The target was a Bacillota ribosomal protein eL8/eL30/eS12/Gadd45 domain-containing protein: MAMPHRLQTAKARAVGTRQTMRALEKGIAEVVFVAQDAEERVTRPVLELARRRGIPCVPVATMSELGKHCNINVGAATAAILRSELPRRATASG

The starting binder was a nanobody, numbered sequentially along its chain: DVQLVESGGGLVQAGGSLRLSCAASGFTFSDYGMYWGRQAPGKGREWVSGIWWDGTPMYYADSVKGRFTISRDNAKNTLYLQMNNLKPEDTALYYCARFRTGSPSFNYWGQGTQVTVSS

All structures and effects on binding were predicted computationally, and none was measured.

The first design carried Gly102Ala in the binder's CDR3, where the glycine had made backbone-to-backbone hydrogen bonds with target Gln36 and Ala38. Predicted affinity was essentially unchanged. Ala102 only grazed target Gln36 and Glu40, while binder Met58 gained contact with target Pro56 and binder Phe99 with target Gln36, possibly offsetting the lost bonds. The starting nanobody remained the template, the best design so far.

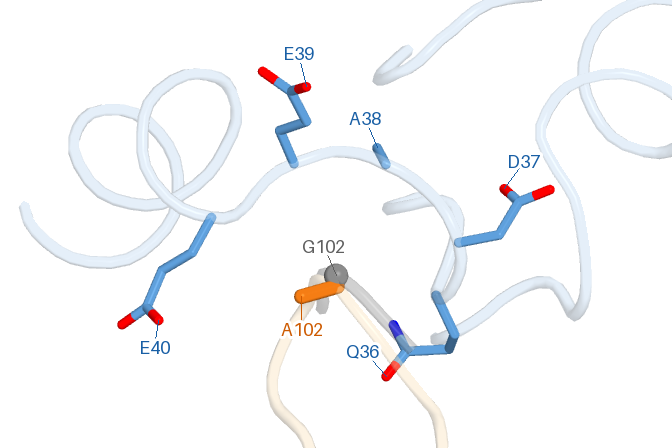
Gly102Ala, with the old residue in gray, the new side chain in orange and target residues Gln36 to Glu40 in blue. Only one of the repeated predictions is pictured each time, with dashes for its possible hydrogen bonds; some don't hold up in repeat predictions, and the text doesn't count them.

Tyr35Asp replaced a CDR1 tyrosine that hydrogen-bonded to the backbone of target Cys57 and lay against Pro59 on the same strand. The design ranked lower than the template and could not be placed reliably on the target. Aspartate was probably too short to reach that backbone, and it offered no ring to cover the proline.

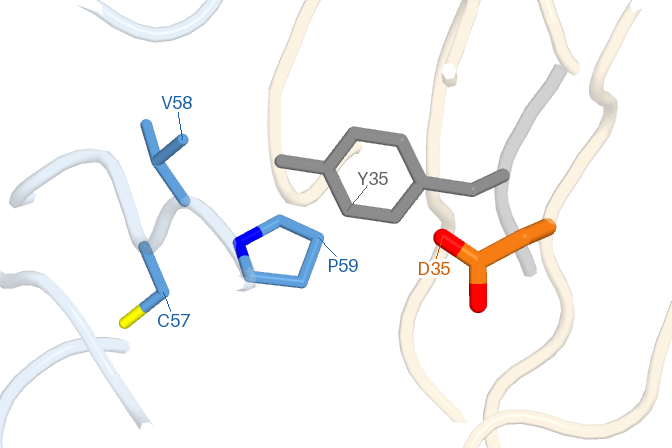
Tyr35Asp beside target Cys57, Val58 and Pro59.

In CDR2, Trp52Leu changed a residue that rested on target Leu47 and Arg51 in a helix and on Cys57 in the strand. Predicted affinity fell sharply. No dependable binding geometry emerged, but leucine, although hydrophobic, was likely too small to span both elements as the indole had.

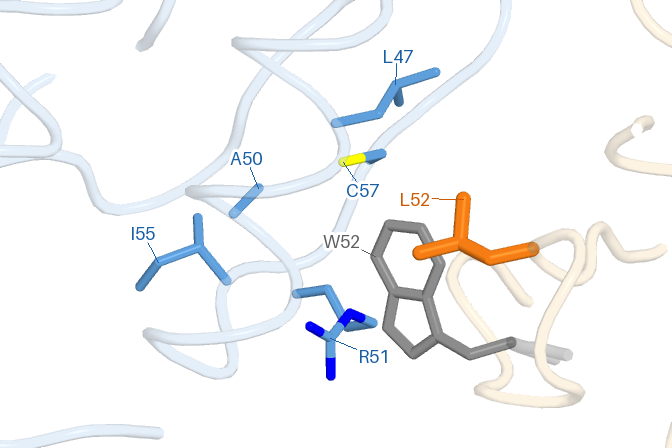
Trp52Leu among target Leu47, Ala50, Arg51, Ile55 and Cys57.

Binder Tyr59, which contacted target Met3 and Val58, was next altered by Tyr59Glu. This design ranked far below the template, and its position on the target was uncertain. A charged carboxylate was plausibly a poor substitute for an aromatic ring beside these nonpolar side chains.

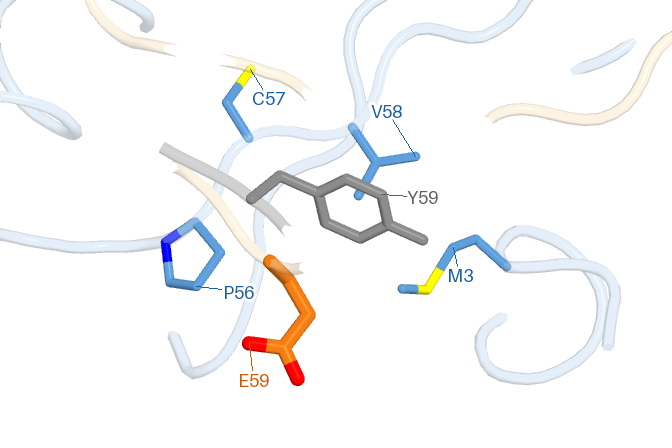
Tyr59Glu near target Met3, Pro56, Cys57 and Val58.

Trp52Glu put an acid in place of the binder indole that covered target Leu47, Arg51 and Cys57. Predicted affinity decreased greatly, and the complex could not be modelled with confidence. Glutamate could in principle pair with the arginine, but together with Trp52Leu the result suggested that this site depended on a broad ring surface.

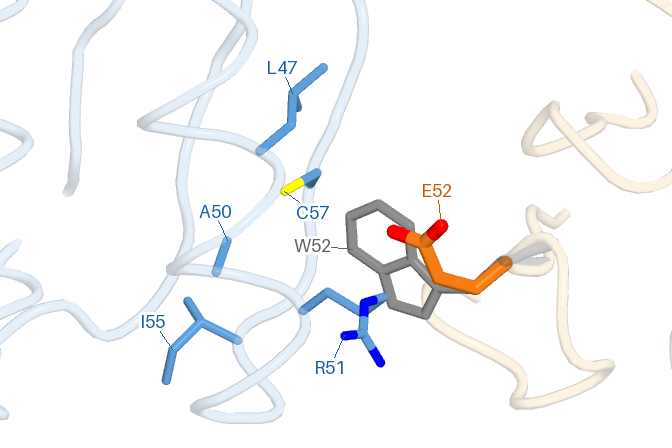
Trp52Glu superimposed on the template's pose, with target Leu47, Arg51 and Cys57.

Tyr35Arg exchanged the binder tyrosine at target Cys57 and Pro59 for a long, basic residue. The design ranked much lower, with no trustworthy placement. Since neither charge was tolerated here, the strand appeared to favor a neutral ring that could both pack and donate a hydrogen bond.

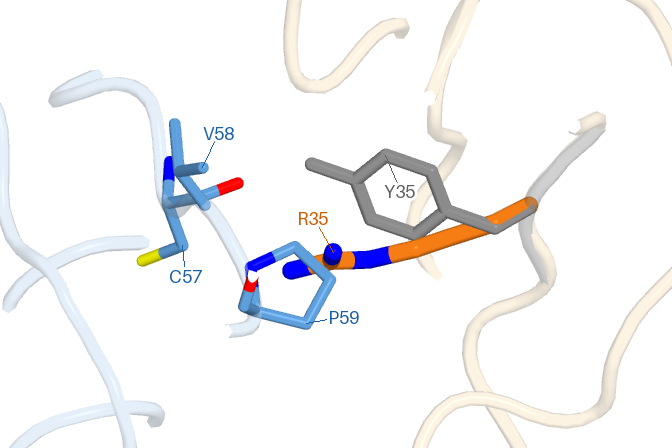
Tyr35Arg overlaid on the template's pose, beside target Cys57, Val58 and Pro59.

Thr56Ile changed a CDR2 residue that had no persistent contact with the target. Predicted affinity rose. Ile56 lay against target Arg51, and binder Trp52, Trp53 and Met58 gained contacts with target Ala50, Leu47 and Pro56, respectively. The larger, nonpolar side chain probably covered the aliphatic part of the arginine and helped seat the loop. This design became the template.

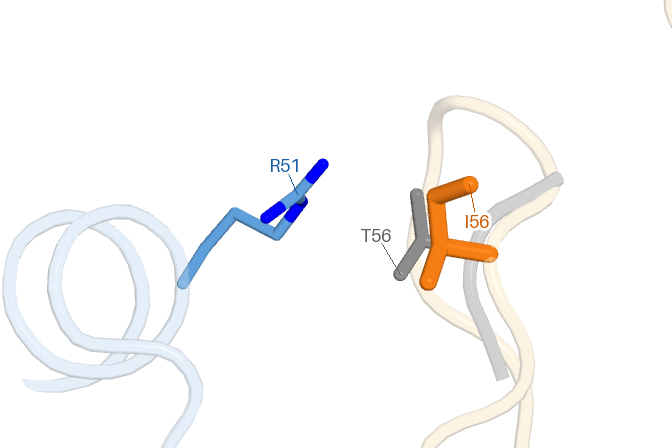
Thr56Ile next to target Arg51.

The next design combined Asp54His, Tyr59Leu and Phe99Tyr. In the template, binder Asp54 formed a salt bridge with target Arg51, Tyr59 touched target Met3, and Phe99 sat among target Val34, Leu47, Cys57 and Pro59. Predicted affinity fell steeply, and the new contacts could not be assigned. Losing the salt bridge or pushing a hydroxyl into a nonpolar patch may have contributed, but the changes were not separated.

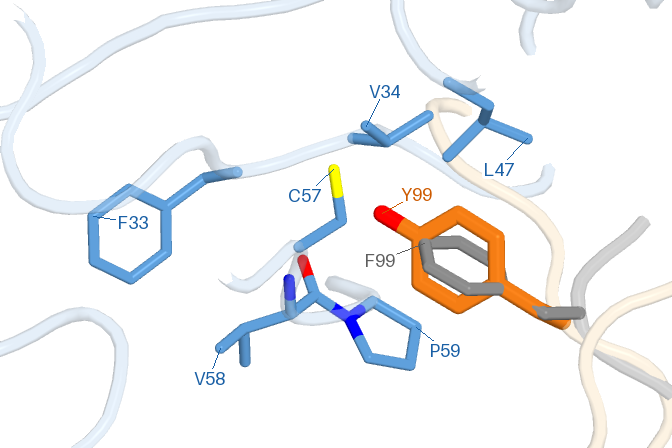
Phe99Tyr laid onto the template's pose, among target Val34, Leu47, Cys57 and Pro59.

Trp52Asn, Trp53Leu and Arg100Lys were made together. Binder Trp52 had contacted target Ala50, Arg51 and Cys57, Trp53 had covered target Leu47, Glu48 and Arg51, and Arg100 had paired with target Glu40. The design ranked far lower and lacked a well-defined binding mode. Removing both indoles from the target helix was a likely cause, although no single change could be blamed.

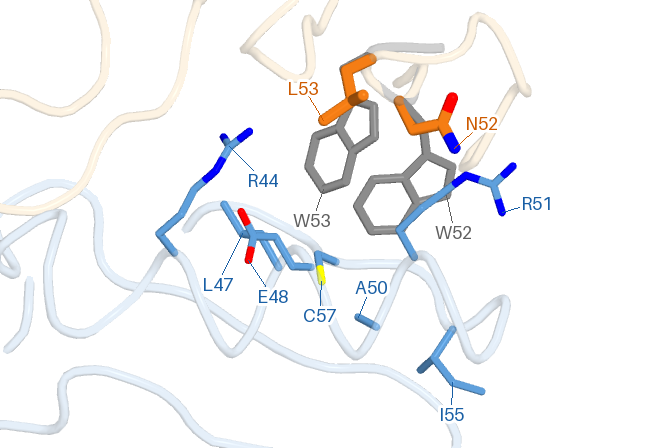
Trp52Asn and Trp53Leu superimposed on the template's pose, with target Leu47, Glu48, Ala50, Arg51 and Cys57.

Within CDR3, Arg100Ser was combined with Ser105Ala and Phe106Tyr. Binder Arg100 had formed the salt bridge to target Glu40, Ser105 had only brushed target Gln36, and Phe106 had no stable contact in this template. Predicted affinity increased. Ser100 made only marginal contacts, and Ala105 and Tyr106 made no lasting ones. However, binder Arg98 now paired with target Glu40, and the backbones of binder Phe99 and Thr101 hydrogen-bonded to target Gln36, while Thr101 lost its interactions with target Ala38 and Thr43. The gain may have come from this rearrangement of the loop, which could not be traced to any one change. All three were carried into the new template.

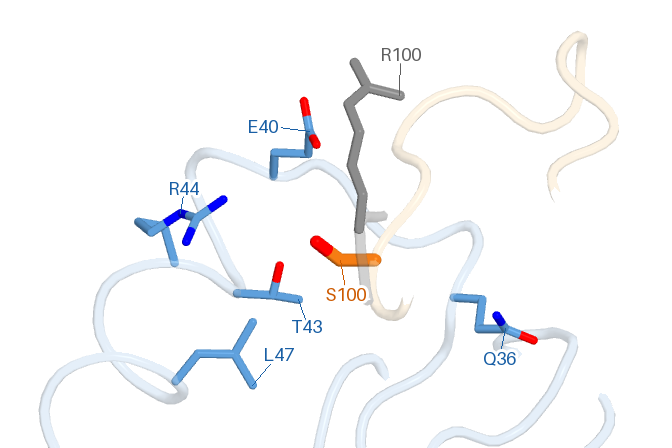
Arg100Ser with target Gln36, Glu40, Thr43, Arg44 and Leu47.

Trp53Asp replaced the CDR2 indole lying across target Leu47, Glu48 and Arg51. The modelled interface deteriorated. Asp53 formed a salt bridge with target Arg51, and binder Thr101 regained target Thr43, but in CDR1, Asp31 lost its backbone hydrogen bond to target Arg44 and Tyr32 lost its hold on target Glu40. The new charge pair apparently did not make up for the missing ring and CDR1 contacts.

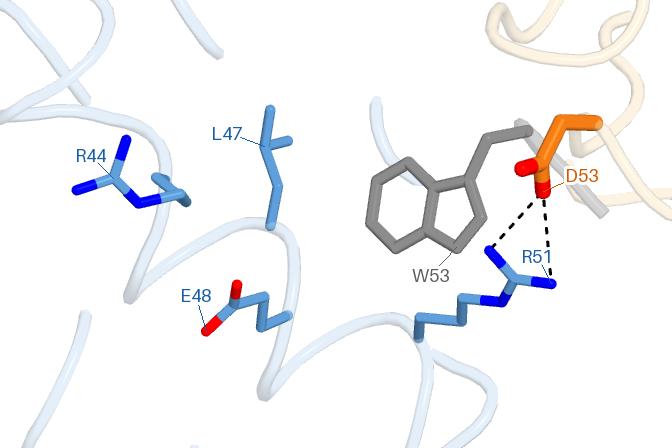
Trp53Asp facing target Arg44, Leu47, Glu48 and Arg51.

Trp53Leu, now on its own, placed an aliphatic residue at the same site over target Leu47, Glu48 and Arg51. There was a large decrease in predicted affinity. Leu53 kept no consistent contact with the target, and the same CDR1 interactions were lost, although binder Thr101 again met target Thr43. Leucine seemed to offer neither the reach of tryptophan nor the partly compensating charge of aspartate.

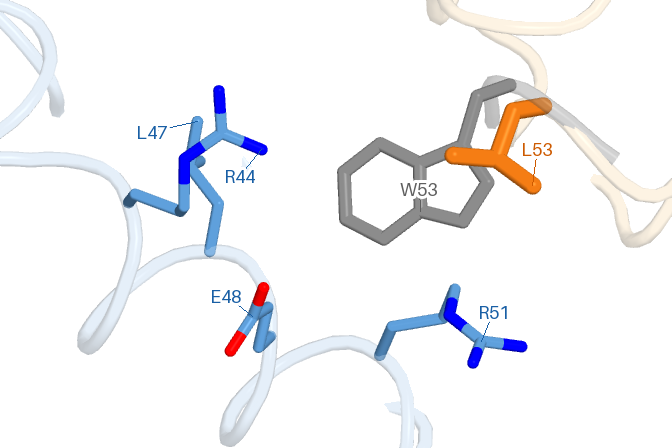
Trp53Leu beside target Arg44, Leu47, Glu48 and Arg51.

Tyr32Ala, Asp54Asn and Phe99Val altered all three binder CDRs at once. Tyr32 had touched and hydrogen-bonded to target Glu40, and Asp54 had paired with target Arg51. Phe99 had contacted target Val34, Leu47 and Cys57 to Pro59, with its backbone bonded to target Gln36. The design ranked far below the template and gave no reliable complex. Each change removed either bulk or charge from the interface, so the losses may have accumulated.

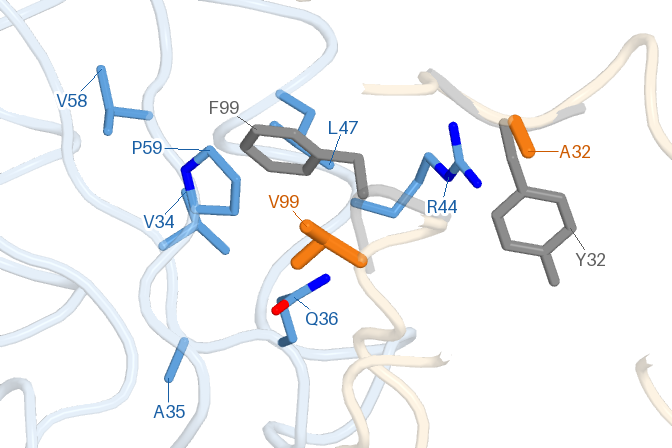
Phe99Val and Tyr32Ala overlaid on the template's pose, with target Val34, Gln36, Arg44, Leu47 and Pro59.

Another design joined Trp53Leu with the reversions Ile56Thr and Ser100Arg. Binder Trp53 had covered target Leu47, Glu48 and Arg51, Ile56 had leaned on that arginine, and Ser100 had only skimmed the target. Predicted affinity fell markedly. Arg100 restored its salt bridge to target Glu40, and CDR3 gained contacts with target Gln36 and Thr43. However, Leu53 disengaged, Thr56 scarcely reached target Arg51, and CDR1 lost its bonds to target Glu40 and Arg44. Trp53Leu alone had caused a large fall, so the effect of the reversions remained unclear.

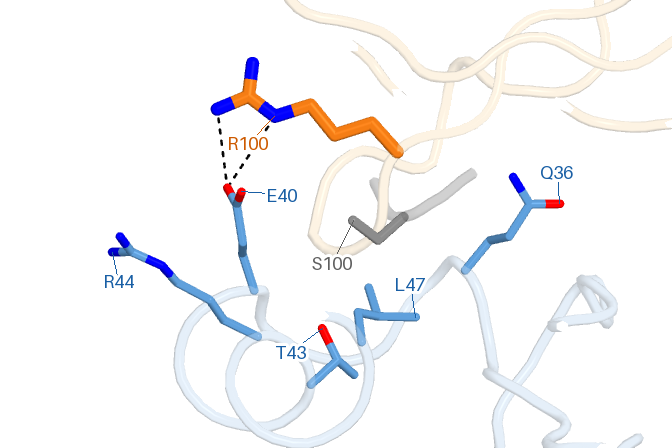
Ser100Arg among target Gln36, Glu40, Thr43, Arg44 and Leu47.

Phe99Leu changed the CDR3 residue seated in the nonpolar patch of target Val34, Leu47, Cys57, Val58 and Pro59. The modelled interface improved. Leu99 retained only target Leu47 and Pro59, but neighboring Ser100 gained a backbone hydrogen bond to target Gln36 and a hydrogen bond to target Thr43. The smaller hydrophobic side chain may have let the loop settle closer while still covering part of the patch. This design became the template.

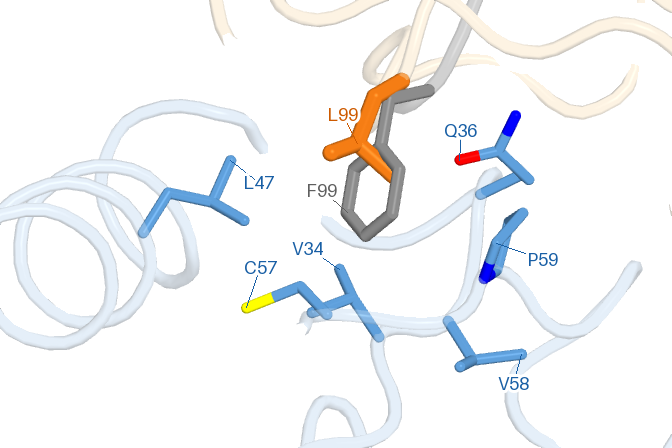
Phe99Leu with target Val34, Gln36, Leu47 and Cys57 to Pro59.

Tyr35Ile, Trp53Glu and Ser103Arg were then introduced together. Binder Tyr35 had lain along target Cys57 to Pro59 and bonded to that strand's backbone, Trp53 had covered target Leu47, Glu48 and Arg51, and Ser103 had lightly touched target Gln36 and Asp37. Predicted affinity decreased sharply, leaving the binding geometry unresolved. Loss of the two aromatic residues was a plausible cause, in line with earlier changes at those positions, while the effect of Arg103 was unknown.

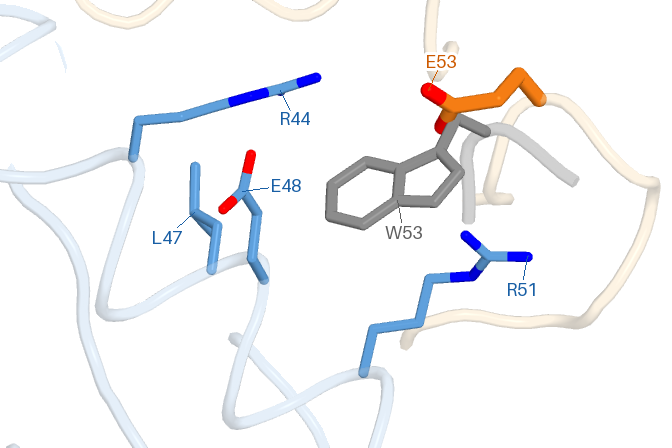
Trp53Glu near target Arg44, Leu47, Glu48 and Arg51.

Trp53Ile substituted a beta-branched side chain for the binder indole on target Leu47, Glu48 and Arg51. The modelled interface deteriorated severely. Ile53 made only glancing contact with target Arg51, and binder Asp31, Ile56 and Met58 lost their interactions with target Arg44, Arg51 and Pro56, respectively. As with leucine, hydrophobicity alone seemed insufficient, and the indole probably also supported nearby contacts.

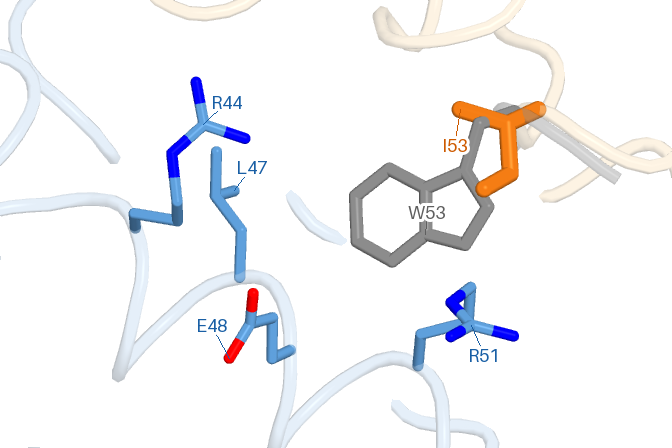
Trp53Ile opposite target Arg44, Leu47, Glu48 and Arg51.

Met58Ile changed the CDR2 methionine that rested against target Pro56 and Cys57. The design ranked far lower than the template. Its placement was too uncertain for contacts to explain the result, though a flexible, unbranched chain may fit along the strand more easily than a branched one.

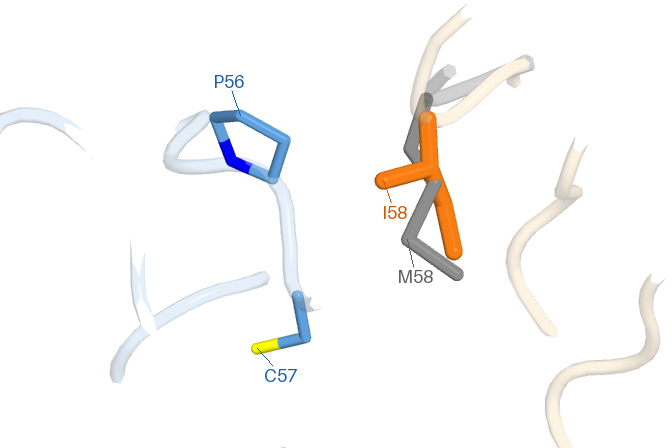
Met58Ile laid onto the template's pose, beside target Pro56 and Cys57.

The best design overall carried Thr56Ile, Phe99Leu, Arg100Ser, Ser105Ala and Phe106Tyr, and it ranked far higher than the starting nanobody, with a confidently modelled interface.

Its sequence was: DVQLVESGGGLVQAGGSLRLSCAASGFTFSDYGMYWGRQAPGKGREWVSGIWWDGIPMYYADSVKGRFTISRDNAKNTLYLQMNNLKPEDTALYYCARLSTGSPAYNYWGQGTQVTVSS

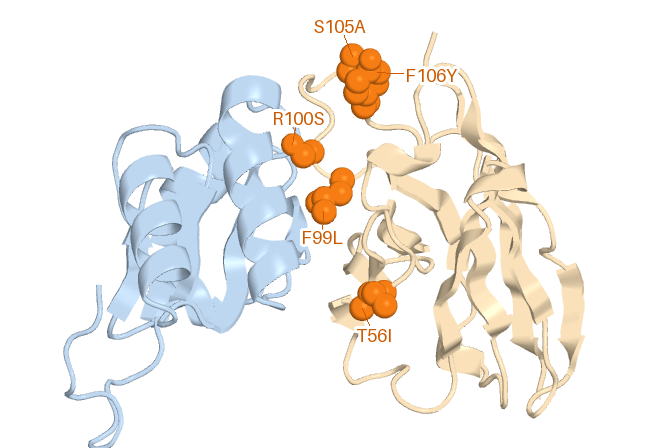
The whole final complex, with the target in pale blue, the binder in pale orange and side chains that differ from the start as orange spheres.

Overall, the predictions favored broad aromatic side chains against the target helix from Leu47 to Arg51. Binder Trp52 and Trp53 supplied these, while acidic Asp54 and nonpolar Ile56 also engaged target Arg51. Along target Pro56 to Pro59, the preferred binder residues were Tyr35, Met58 and Tyr59, joined by framework Trp47, which was never varied. Tyr35 and Trp47 each combined ring packing with a hydrogen bond to the target backbone.

In CDR3, the predictions favored leucine over phenylalanine at position 99, within a loop whose backbone bonded to target Gln36 and whose small, polar Ser100 reached target Thr43. Binder Arg98 and Tyr32 engaged target Glu40. The changes to avoid for predicted affinity were charged residues at binder position 35, glutamate at 59, smaller aliphatic or acidic replacements for Trp52 or Trp53, and isoleucine at 58.